The starting design is a nanobody of 115 residues that sits against a mostly helical face of a bacterial ArsR family transcriptional regulator, using all three CDR loops and part of its framework.

The target sequence is: MDYENAAELLKIMGHPTRLRILMHLKNENKCVKNIWESLSLPQANVSQHLILMKNKGILNSERKGSQICYFLNNKSVMNILKYLEGGSDGLNP

The starting nanobody is: QVQLVESGGGLVQAGGSLRLSCAASGFAVSKEAMYWYRQAPGKEREWVAAIDGRDGFTEYADSVKGRFTISRDNAKNTVYLQMNSLKPEDTAVYYCYVELDEDYWGQGTQVTVSA

Folding the sequences together gives this model.
Amino acid sequence: MDYENAAELLKIMGHPTRLRILMHLKNENKCVKNIWESLSLPQANVSQHLILMKNKGILNSERKGSQICYFLNNKSVMNILKYLEGGSDGLNP
Amino acid sequence: QVQLVESGGGLVQAGGSLRLSCAASGFAVSKEAMYWYRQAPGKEREWVAAIDGRDGFTEYADSVKGRFTISRDNAKNTVYLQMNSLKPEDTAVYYCYVELDEDYWGQGTQVTVSA
Repeated sequence: MDYENAAELLKIMGHPTRLRILMHLKNENKCVKNIWESLSLPQANVSQHLILMKNKGILNSERKGSQICYFLNNKSVMNILKYLEGGSDGLNP
Repeated sequence: QVQLVESGGGLVQAGGSLRLSCAASGFAVSKEAMYWYRQAPGKEREWVAAIDGRDGFTEYADSVKGRFTISRDNAKNTVYLQMNSLKPEDTAVYYCYVELDEDYWGQGTQVTVSA
């Protein structure tokens, strides 16, 4: 295991707002406006986290017209989210 | 040691332009997400723009989109904010910001836009 990369990944994911964004993106791409509207969060909160997660390799982005849309295609992140969501001890919704 | 030093602020009339600079040291702007924030008197600090240093991707707050442009010069390790079509509501102290192991803020540069 590359402990430095793994620790960085977990550190970035270890923010409640970033986890909420990632859960929104787990199954489908979403554009910035849809993300901050769906989360009922200010644009500034959401954009700050999206750009950081893109910079760290967790998210990719693409420009669609006047909008910027993000998608999650990192398999490690997807597996961690699935574990946290899907019925391991102590963390099921 | 991480430092961010803003410059280029000043007094300008509405409709005018200014270019802010943020000189960074202790890390490479080419590797990080870099941000501009601003704080008007009596208001909370608000995000203005960001650039992903790795590929140059940019994003803007709706209130400045089309008027402001964030950019960088990797050789000078510096981030810029070109502000055009300035309005009185753009009056604020502008801050450069980066999130590394901690949050790092510059000291700020004052921009004042007169009517």

Residues are numbered sequentially along each chain, not by an antibody scheme. CDR1 and CDR2 gather around the target helix running through Gln48, Ile51, Lys54 and Asn55, with CDR2 also reaching the neighboring strands, while CDR3 meets target Arg18 and Leu52. All structures and binding effects here are model predictions, and experiments might show otherwise. Each step makes one change to the baseline, the best design so far, and only improvements are carried forward.

What happens when binder Tyr35, in CDR1, is changed to Arg? The change is expected to reduce affinity greatly. The tyrosine lies against target Gln48 and hydrogen bonds to its backbone, whereas the arginine variant has no reliably predicted placement. A flexible, charged side chain is probably a poor substitute for a ring here.

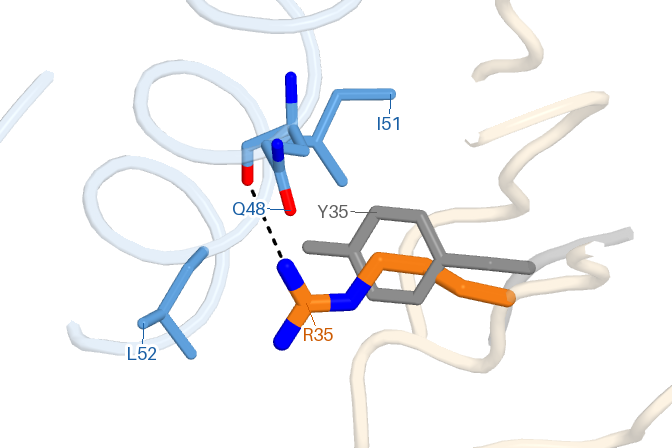
Tyr35 to Arg is shown with the old side chain in gray, the new one in orange, and target Gln48, Ile51 and Leu52 in blue. Dashes in these pictures mark polar contacts in a single prediction; a bond that most other predictions lack is treated as absent in the text.

How does changing Thr58 to Glu in CDR2 affect binding? Predicted affinity stays about the same, so threonine remains. Either residue hydrogen bonds to target Arg63 through its own backbone, which may explain the tolerance. Elsewhere, binder Phe57 gains contact with Arg63, while binder Trp47 and Lys65 let go of target Gln43 and Ser66, respectively.

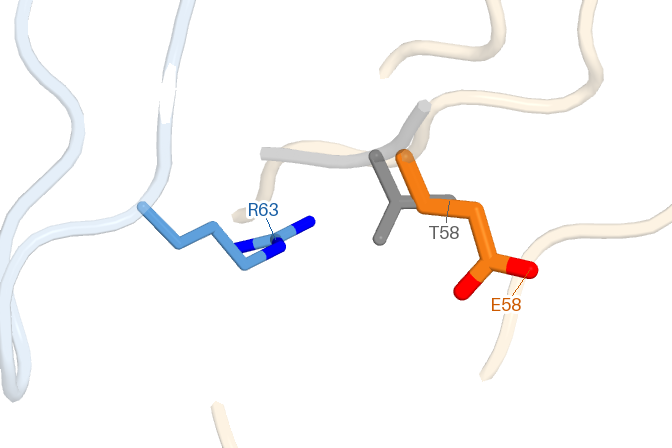
Thr58 to Glu is shown beside target Arg63.

What follows from changing Asp55 to Lys in CDR2? This is computed to be strongly unfavorable. The aspartate forms a salt bridge with target Lys54, and with lysine in its place no dependable pose emerges. The likely cause is that an attraction has become a repulsion between positive charges.

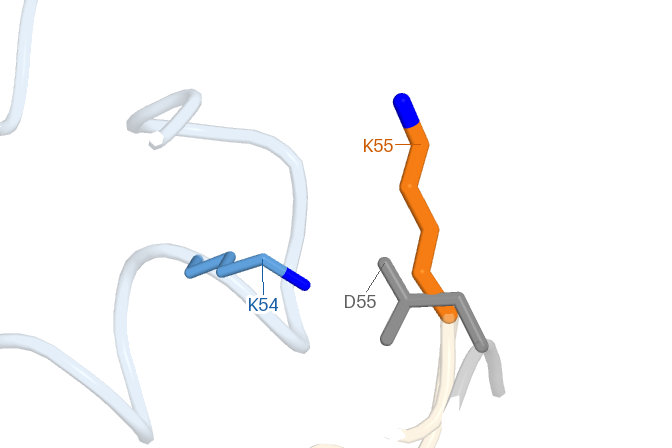
Asp55 to Lys is laid onto the earlier design's pose, next to target Lys54.

What about changing Asp101 to Asn in CDR3? Affinity is expected to be essentially unchanged, and the baseline stands. Both side chains only graze target Lys11, so removing the negative charge appears neither to break nor to create a useful interaction.

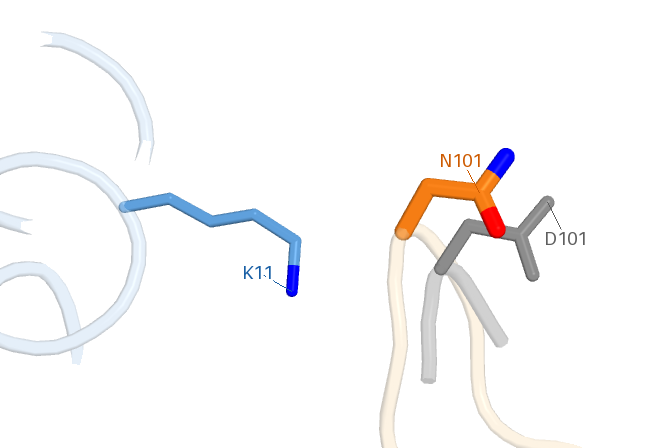
Asp101 to Asn is shown with target Lys11.

How does the design respond to changing Asp52 to Tyr in CDR2? A large reduction in affinity is expected. The aspartate pairs with the charge of target Lys54 and also rests against and hydrogen bonds to target Asn55. The tyrosine variant cannot be placed with confidence, plausibly because a bulky neutral ring cannot reproduce that compact polar arrangement.

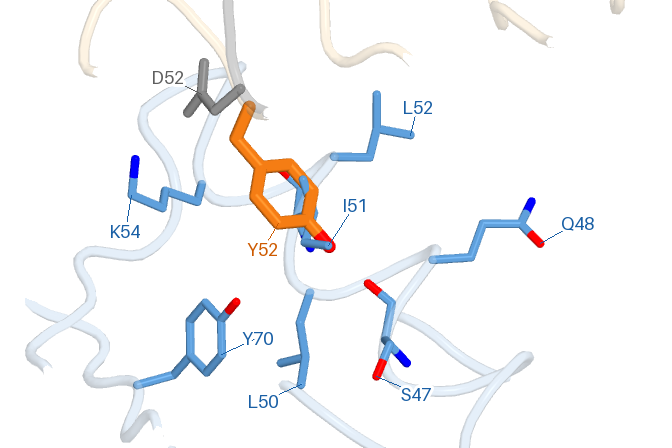
Asp52 to Tyr is laid onto the earlier design's pose, among target residues including Ile51, Lys54 and Tyr70.

What does changing Glu99 to Trp in CDR3 do? It is expected to enhance affinity, and Trp99 joins the baseline. The glutamate makes a salt bridge with target Arg18 and touches Leu52. Tryptophan gives up the bridge but spreads across target Lys11, Ile12, Leu52 and Lys56, where its broad ring probably suits the hydrophobic side chains and the carbon stems of the lysines. Other contacts shift too: binder Trp47 trades target Gln43 for Gln48 and binder Asp62 picks up Gln43, while binder Thr58 loses its bond to target Arg63 and binder Glu59 leaves target Ile68.

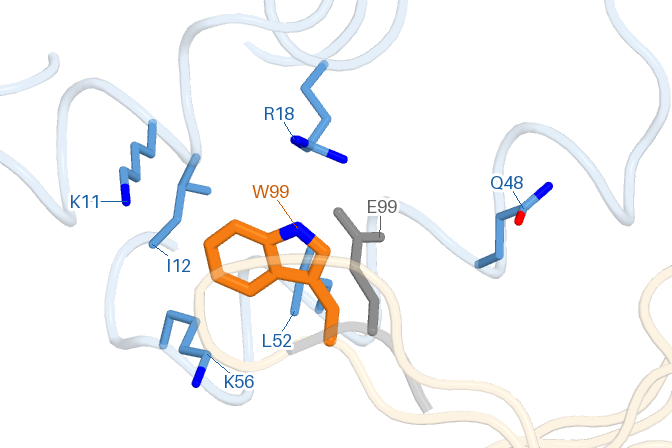
Glu99 to Trp is shown with target Lys11, Ile12, Arg18, Gln48, Leu52 and Lys56.

What is the effect of changing Asp55 to Asn in CDR2? The result is computed to be unfavorable. Asparagine has a similar shape but no charge, and the salt bridge to target Lys54 dwindles to a glancing touch. Binder Asp52 also loses its bridge to that lysine, Phe57 stops leaning on it, and binder Arg54 loses its bond to the backbone of target Asn55. The aspartate thus seems to help organize its neighbors.

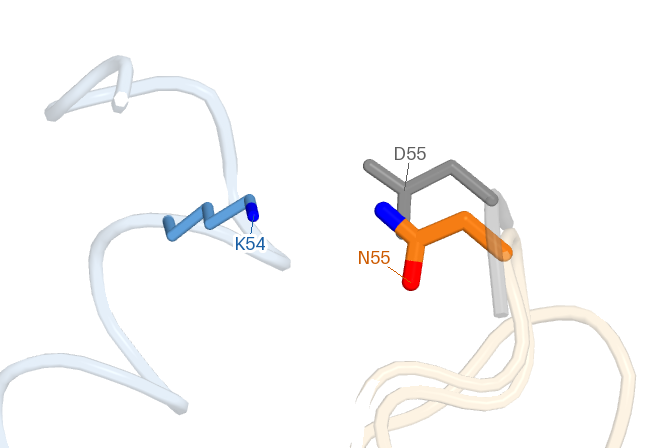
Asp55 to Asn is shown beside target Lys54.

What happens on changing Glu32 to Tyr in CDR1? Affinity is expected to fall sharply. The glutamate forms a salt bridge with target Lys56, and the tyrosine variant has no trustworthy pose. Losing the charge pair probably contributes, and the ring may also be hard to accommodate.

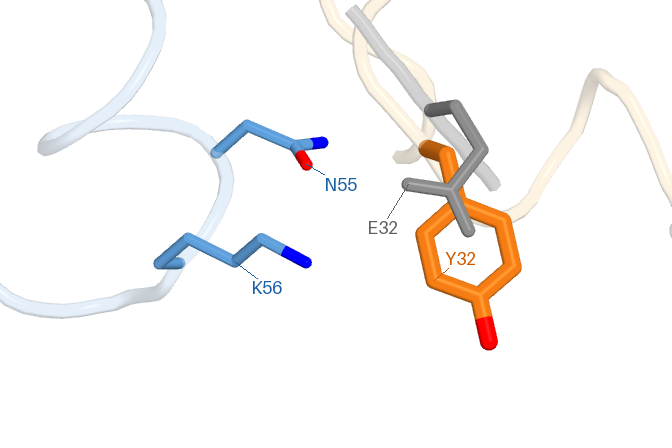
Glu32 to Tyr is shown with target Asn55 and Lys56.

And what if binder Glu32 is changed to Ala? This is expected to reduce affinity, though less severely than tyrosine. Alanine cannot bridge to target Lys56 and only brushes target Asn55. Together, the two variants suggest that the salt bridge matters and that added bulk carries a further cost.

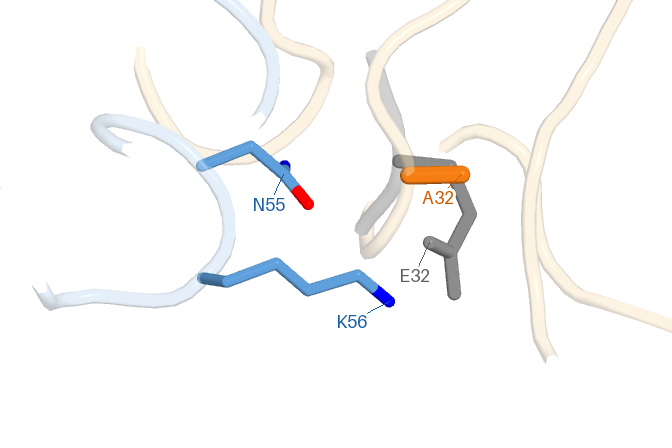
Glu32 to Ala is shown with target Asn55 and Lys56.

How does changing Ala50 to Leu in CDR2 turn out? It is computed to be highly unfavorable. The alanine's methyl group sits against target Ile51, and the leucine variant yields no convincing placement. Although leucine is a natural chemical partner for isoleucine, there is probably too little room for it.

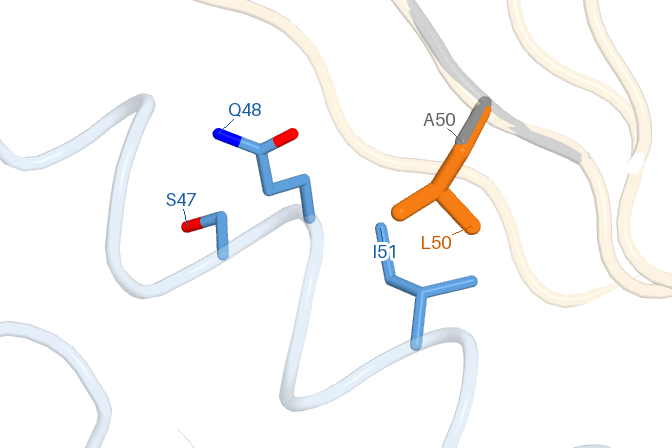
Ala50 to Leu is laid onto the earlier design's pose, near target Ser47, Gln48 and Ile51.

What comes of changing Tyr35 to Phe in CDR1? The change is computed to be favorable, and Phe35 is carried forward with Trp99. Going into this step, the tyrosine rests on target Gln48 and hydrogen bonds to the backbone of Gln48 and Leu52. Phenylalanine lacks the hydroxyl for those bonds but lies against both residues. Given the arginine result, the site seems to prefer a nonpolar ring, perhaps because the hydroxyl's bonds do not repay the cost of removing it from water.

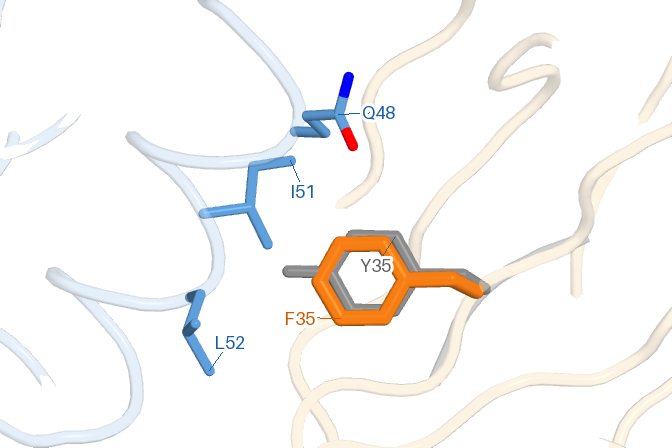
Tyr35 to Phe is shown with target Gln48, Ile51 and Leu52.

What does changing Ala33 to Gly in CDR1 do? It is expected to reduce affinity substantially. Glycine keeps the backbone hydrogen bond to target Asn55 but loses alanine's packing against it, and binder Lys31 loses its own backbone bond to the same residue. The methyl group may both fill a small space and steady the loop.

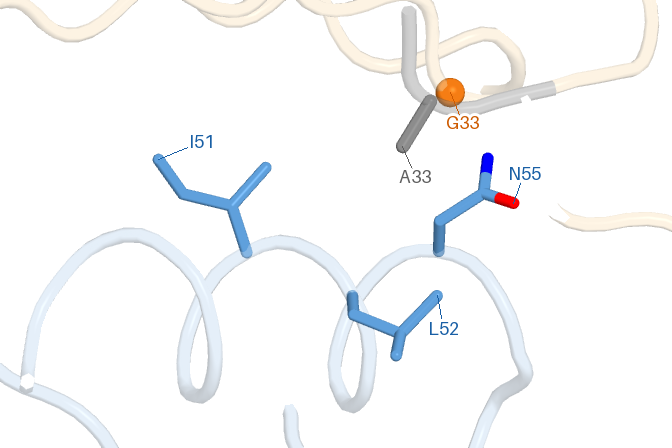
Ala33 to Gly is shown with target Ile51, Leu52 and Asn55.

How does changing Asp55 to Ser in CDR2 compare with the baseline? Lower affinity is expected. Serine replaces the salt bridge to target Lys54 with a hydrogen bond, while binder Phe57 comes off that lysine and binder Ala33 loses its backbone bond to target Asn55. A neutral hydroxyl apparently cannot stand in for the carboxylate.

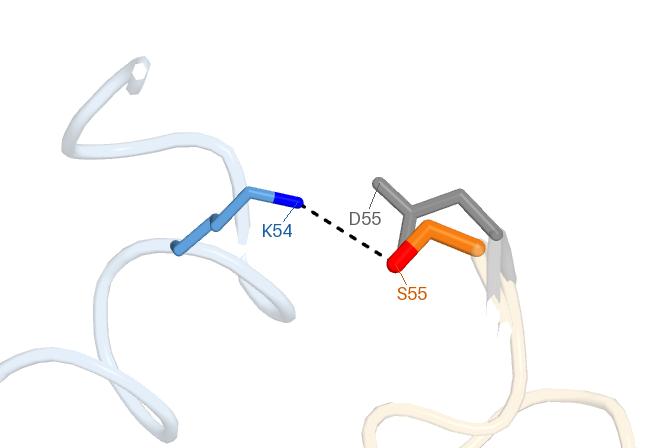
Asp55 to Ser is shown beside target Lys54.

What if Ala33 is changed to Met in CDR1? The computed effect is strongly unfavorable. Methionine touches target Ile51 as well as Asn55, but the backbone bonds from binder positions 31 and 33 to Asn55 disappear. Binder Phe35 also leaves target Gln48, and binder Asp52 loses its bridge to target Lys54, although Trp99 gains a hydrogen bond to target Glu8. With glycine seemingly too small and methionine too large, alanine looks like a close fit.

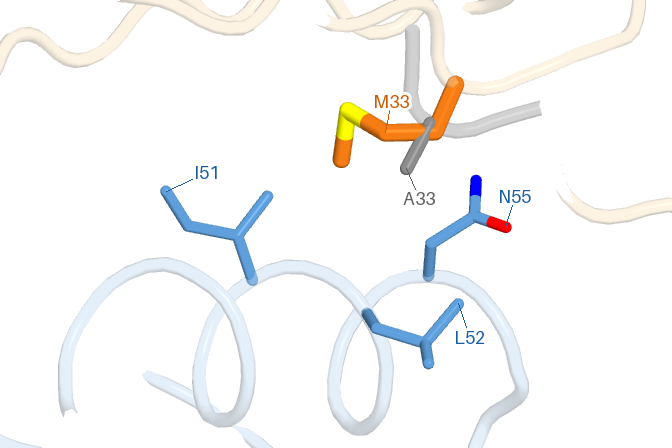
Ala33 to Met is shown with target Ile51, Leu52 and Asn55.

What results from changing Asp101 to Arg in CDR3? Enhanced affinity is expected, and Arg101 enters the baseline alongside Phe35 and Trp99. Where aspartate merely skims target Lys11, arginine lies along target Glu4 and Glu8, forms salt bridges with both, and bonds to Lys11 through its backbone. Since asparagine makes no appreciable difference, the gain probably comes from a long, positive side chain reaching the acidic patch, beyond simply removing a negative charge.

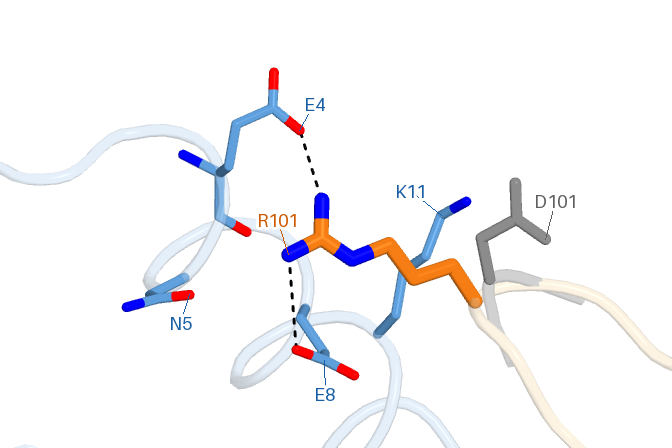
Asp101 to Arg is shown with target Glu4, Asn5, Glu8 and Lys11.

What happens when Asp55 is changed to Glu in CDR2? This is computed to be unfavorable. The salt bridge to target Lys54 survives, yet target Asn55 loses its hydrogen bonds with binder Lys31 and Asp52, along with Asp52's packing. The extra methylene may displace the surrounding residues, which suggests that length matters here as well as charge.

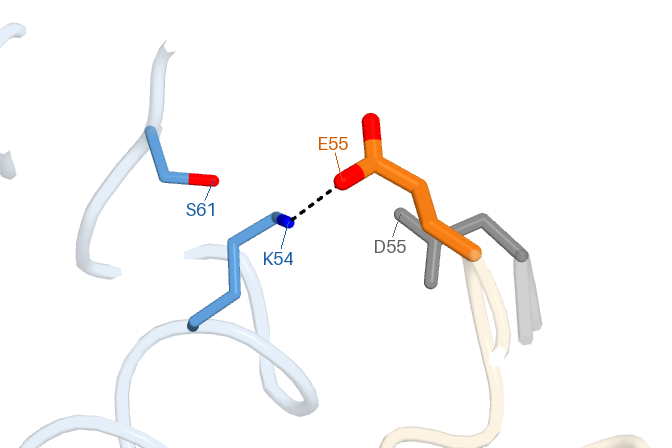
Asp55 to Glu is shown with target Lys54 and Ser61.

How does the design fare on changing Arg54 to Ile in CDR2? The change is expected to reduce affinity. Arginine hydrogen bonds to the backbone of target Asn55, whereas isoleucine rests against target Lys54 and Asn55. Binder Gly53 gains a backbone bond to Asn55, but binder Lys31 and Asp52 lose their hold on it. The new contacts seem not to make up for the disturbed polar network.

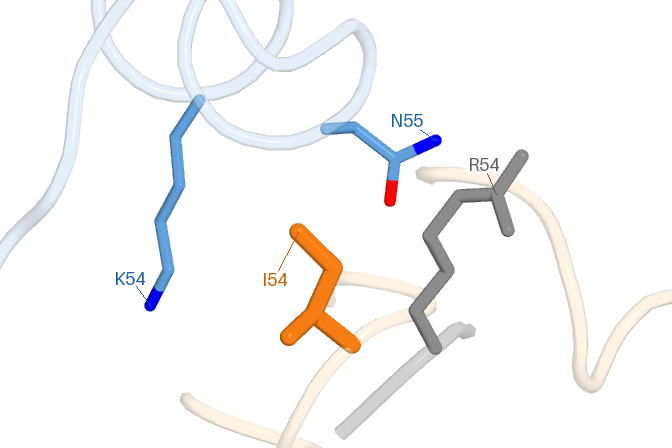
Arg54 to Ile is shown with target Lys54 and Asn55.

What is the effect of changing Glu102 to Lys in CDR3? It is computed to be roughly neutral, so glutamate stays. The salt bridge to target Lys11 goes, the new lysine finds no lasting partner, and binder Arg101 loses its backbone bond to Lys11. The contacts do not explain why these losses cost so little.

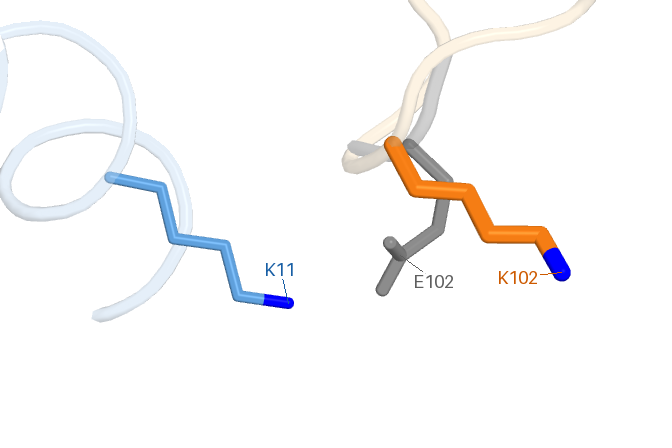
Glu102 to Lys is shown beside target Lys11.

What follows from changing Asp52 to Arg in CDR2? A steep reduction in affinity is expected. Aspartate bridges to target Lys54 and bonds to target Asn55, while arginine presses a positive charge close to that lysine. Binder Asp55 loses its own bridge to Lys54, and binder Lys31 and Arg54 lose their bonds to target Asn55, though Gly53 gains one. As with tyrosine, a large side chain without negative charge seems to disrupt this cluster.

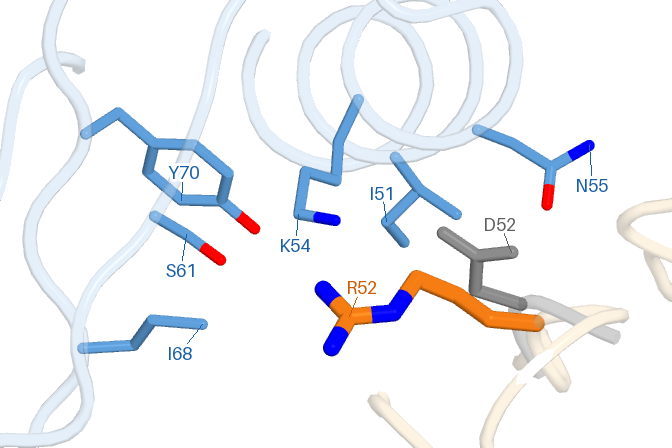
Asp52 to Arg is shown among target residues including Ile51, Lys54 and Asn55.

The best design overall combines Tyr35 to Phe, Glu99 to Trp and Asp101 to Arg. Its interface is confidently modelled, and its predicted binding is far better than that of the starting nanobody.

Its sequence is: QVQLVESGGGLVQAGGSLRLSCAASGFAVSKEAMFWYRQAPGKEREWVAAIDGRDGFTEYADSVKGRFTISRDNAKNTVYLQMNSLKPEDTAVYYCYVWLREDYWGQGTQVTVSA

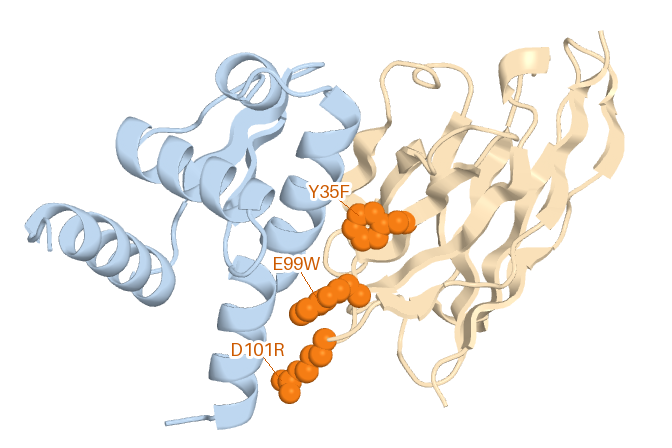
The whole final complex is shown with the target in pale blue, the binder in pale orange, and the side chains that differ from the start as orange spheres.

Against this target, the predictions favor a precise polar fit around target Lys54, Asn55 and Lys56. Binder Asp52 and Asp55 supply short acidic side chains for Lys54, binder Glu32 pairs with Lys56, and binder Arg54 bonds to the backbone of Asn55. Beside this cluster, they favor aromatic packing, with binder Phe35 against target Gln48, Ile51 and Leu52, and binder Trp99 over the patch around target Ile12 and Leu52. They also favor a long, positive side chain at binder position 101 to meet target Glu4 and Glu8.

Binder positions 58 and 102 tolerate the changes tried, whereas 33 and 50 do best as alanine. The predictions argue against adding bulk at 32, 33, 50 or 52, trimming 33 to glycine, placing isoleucine at 54, or putting positive charge at 35, 52 or 55. At binder position 55, even asparagine and glutamate fall short, so the preferred side chain has both the charge and the length of aspartate.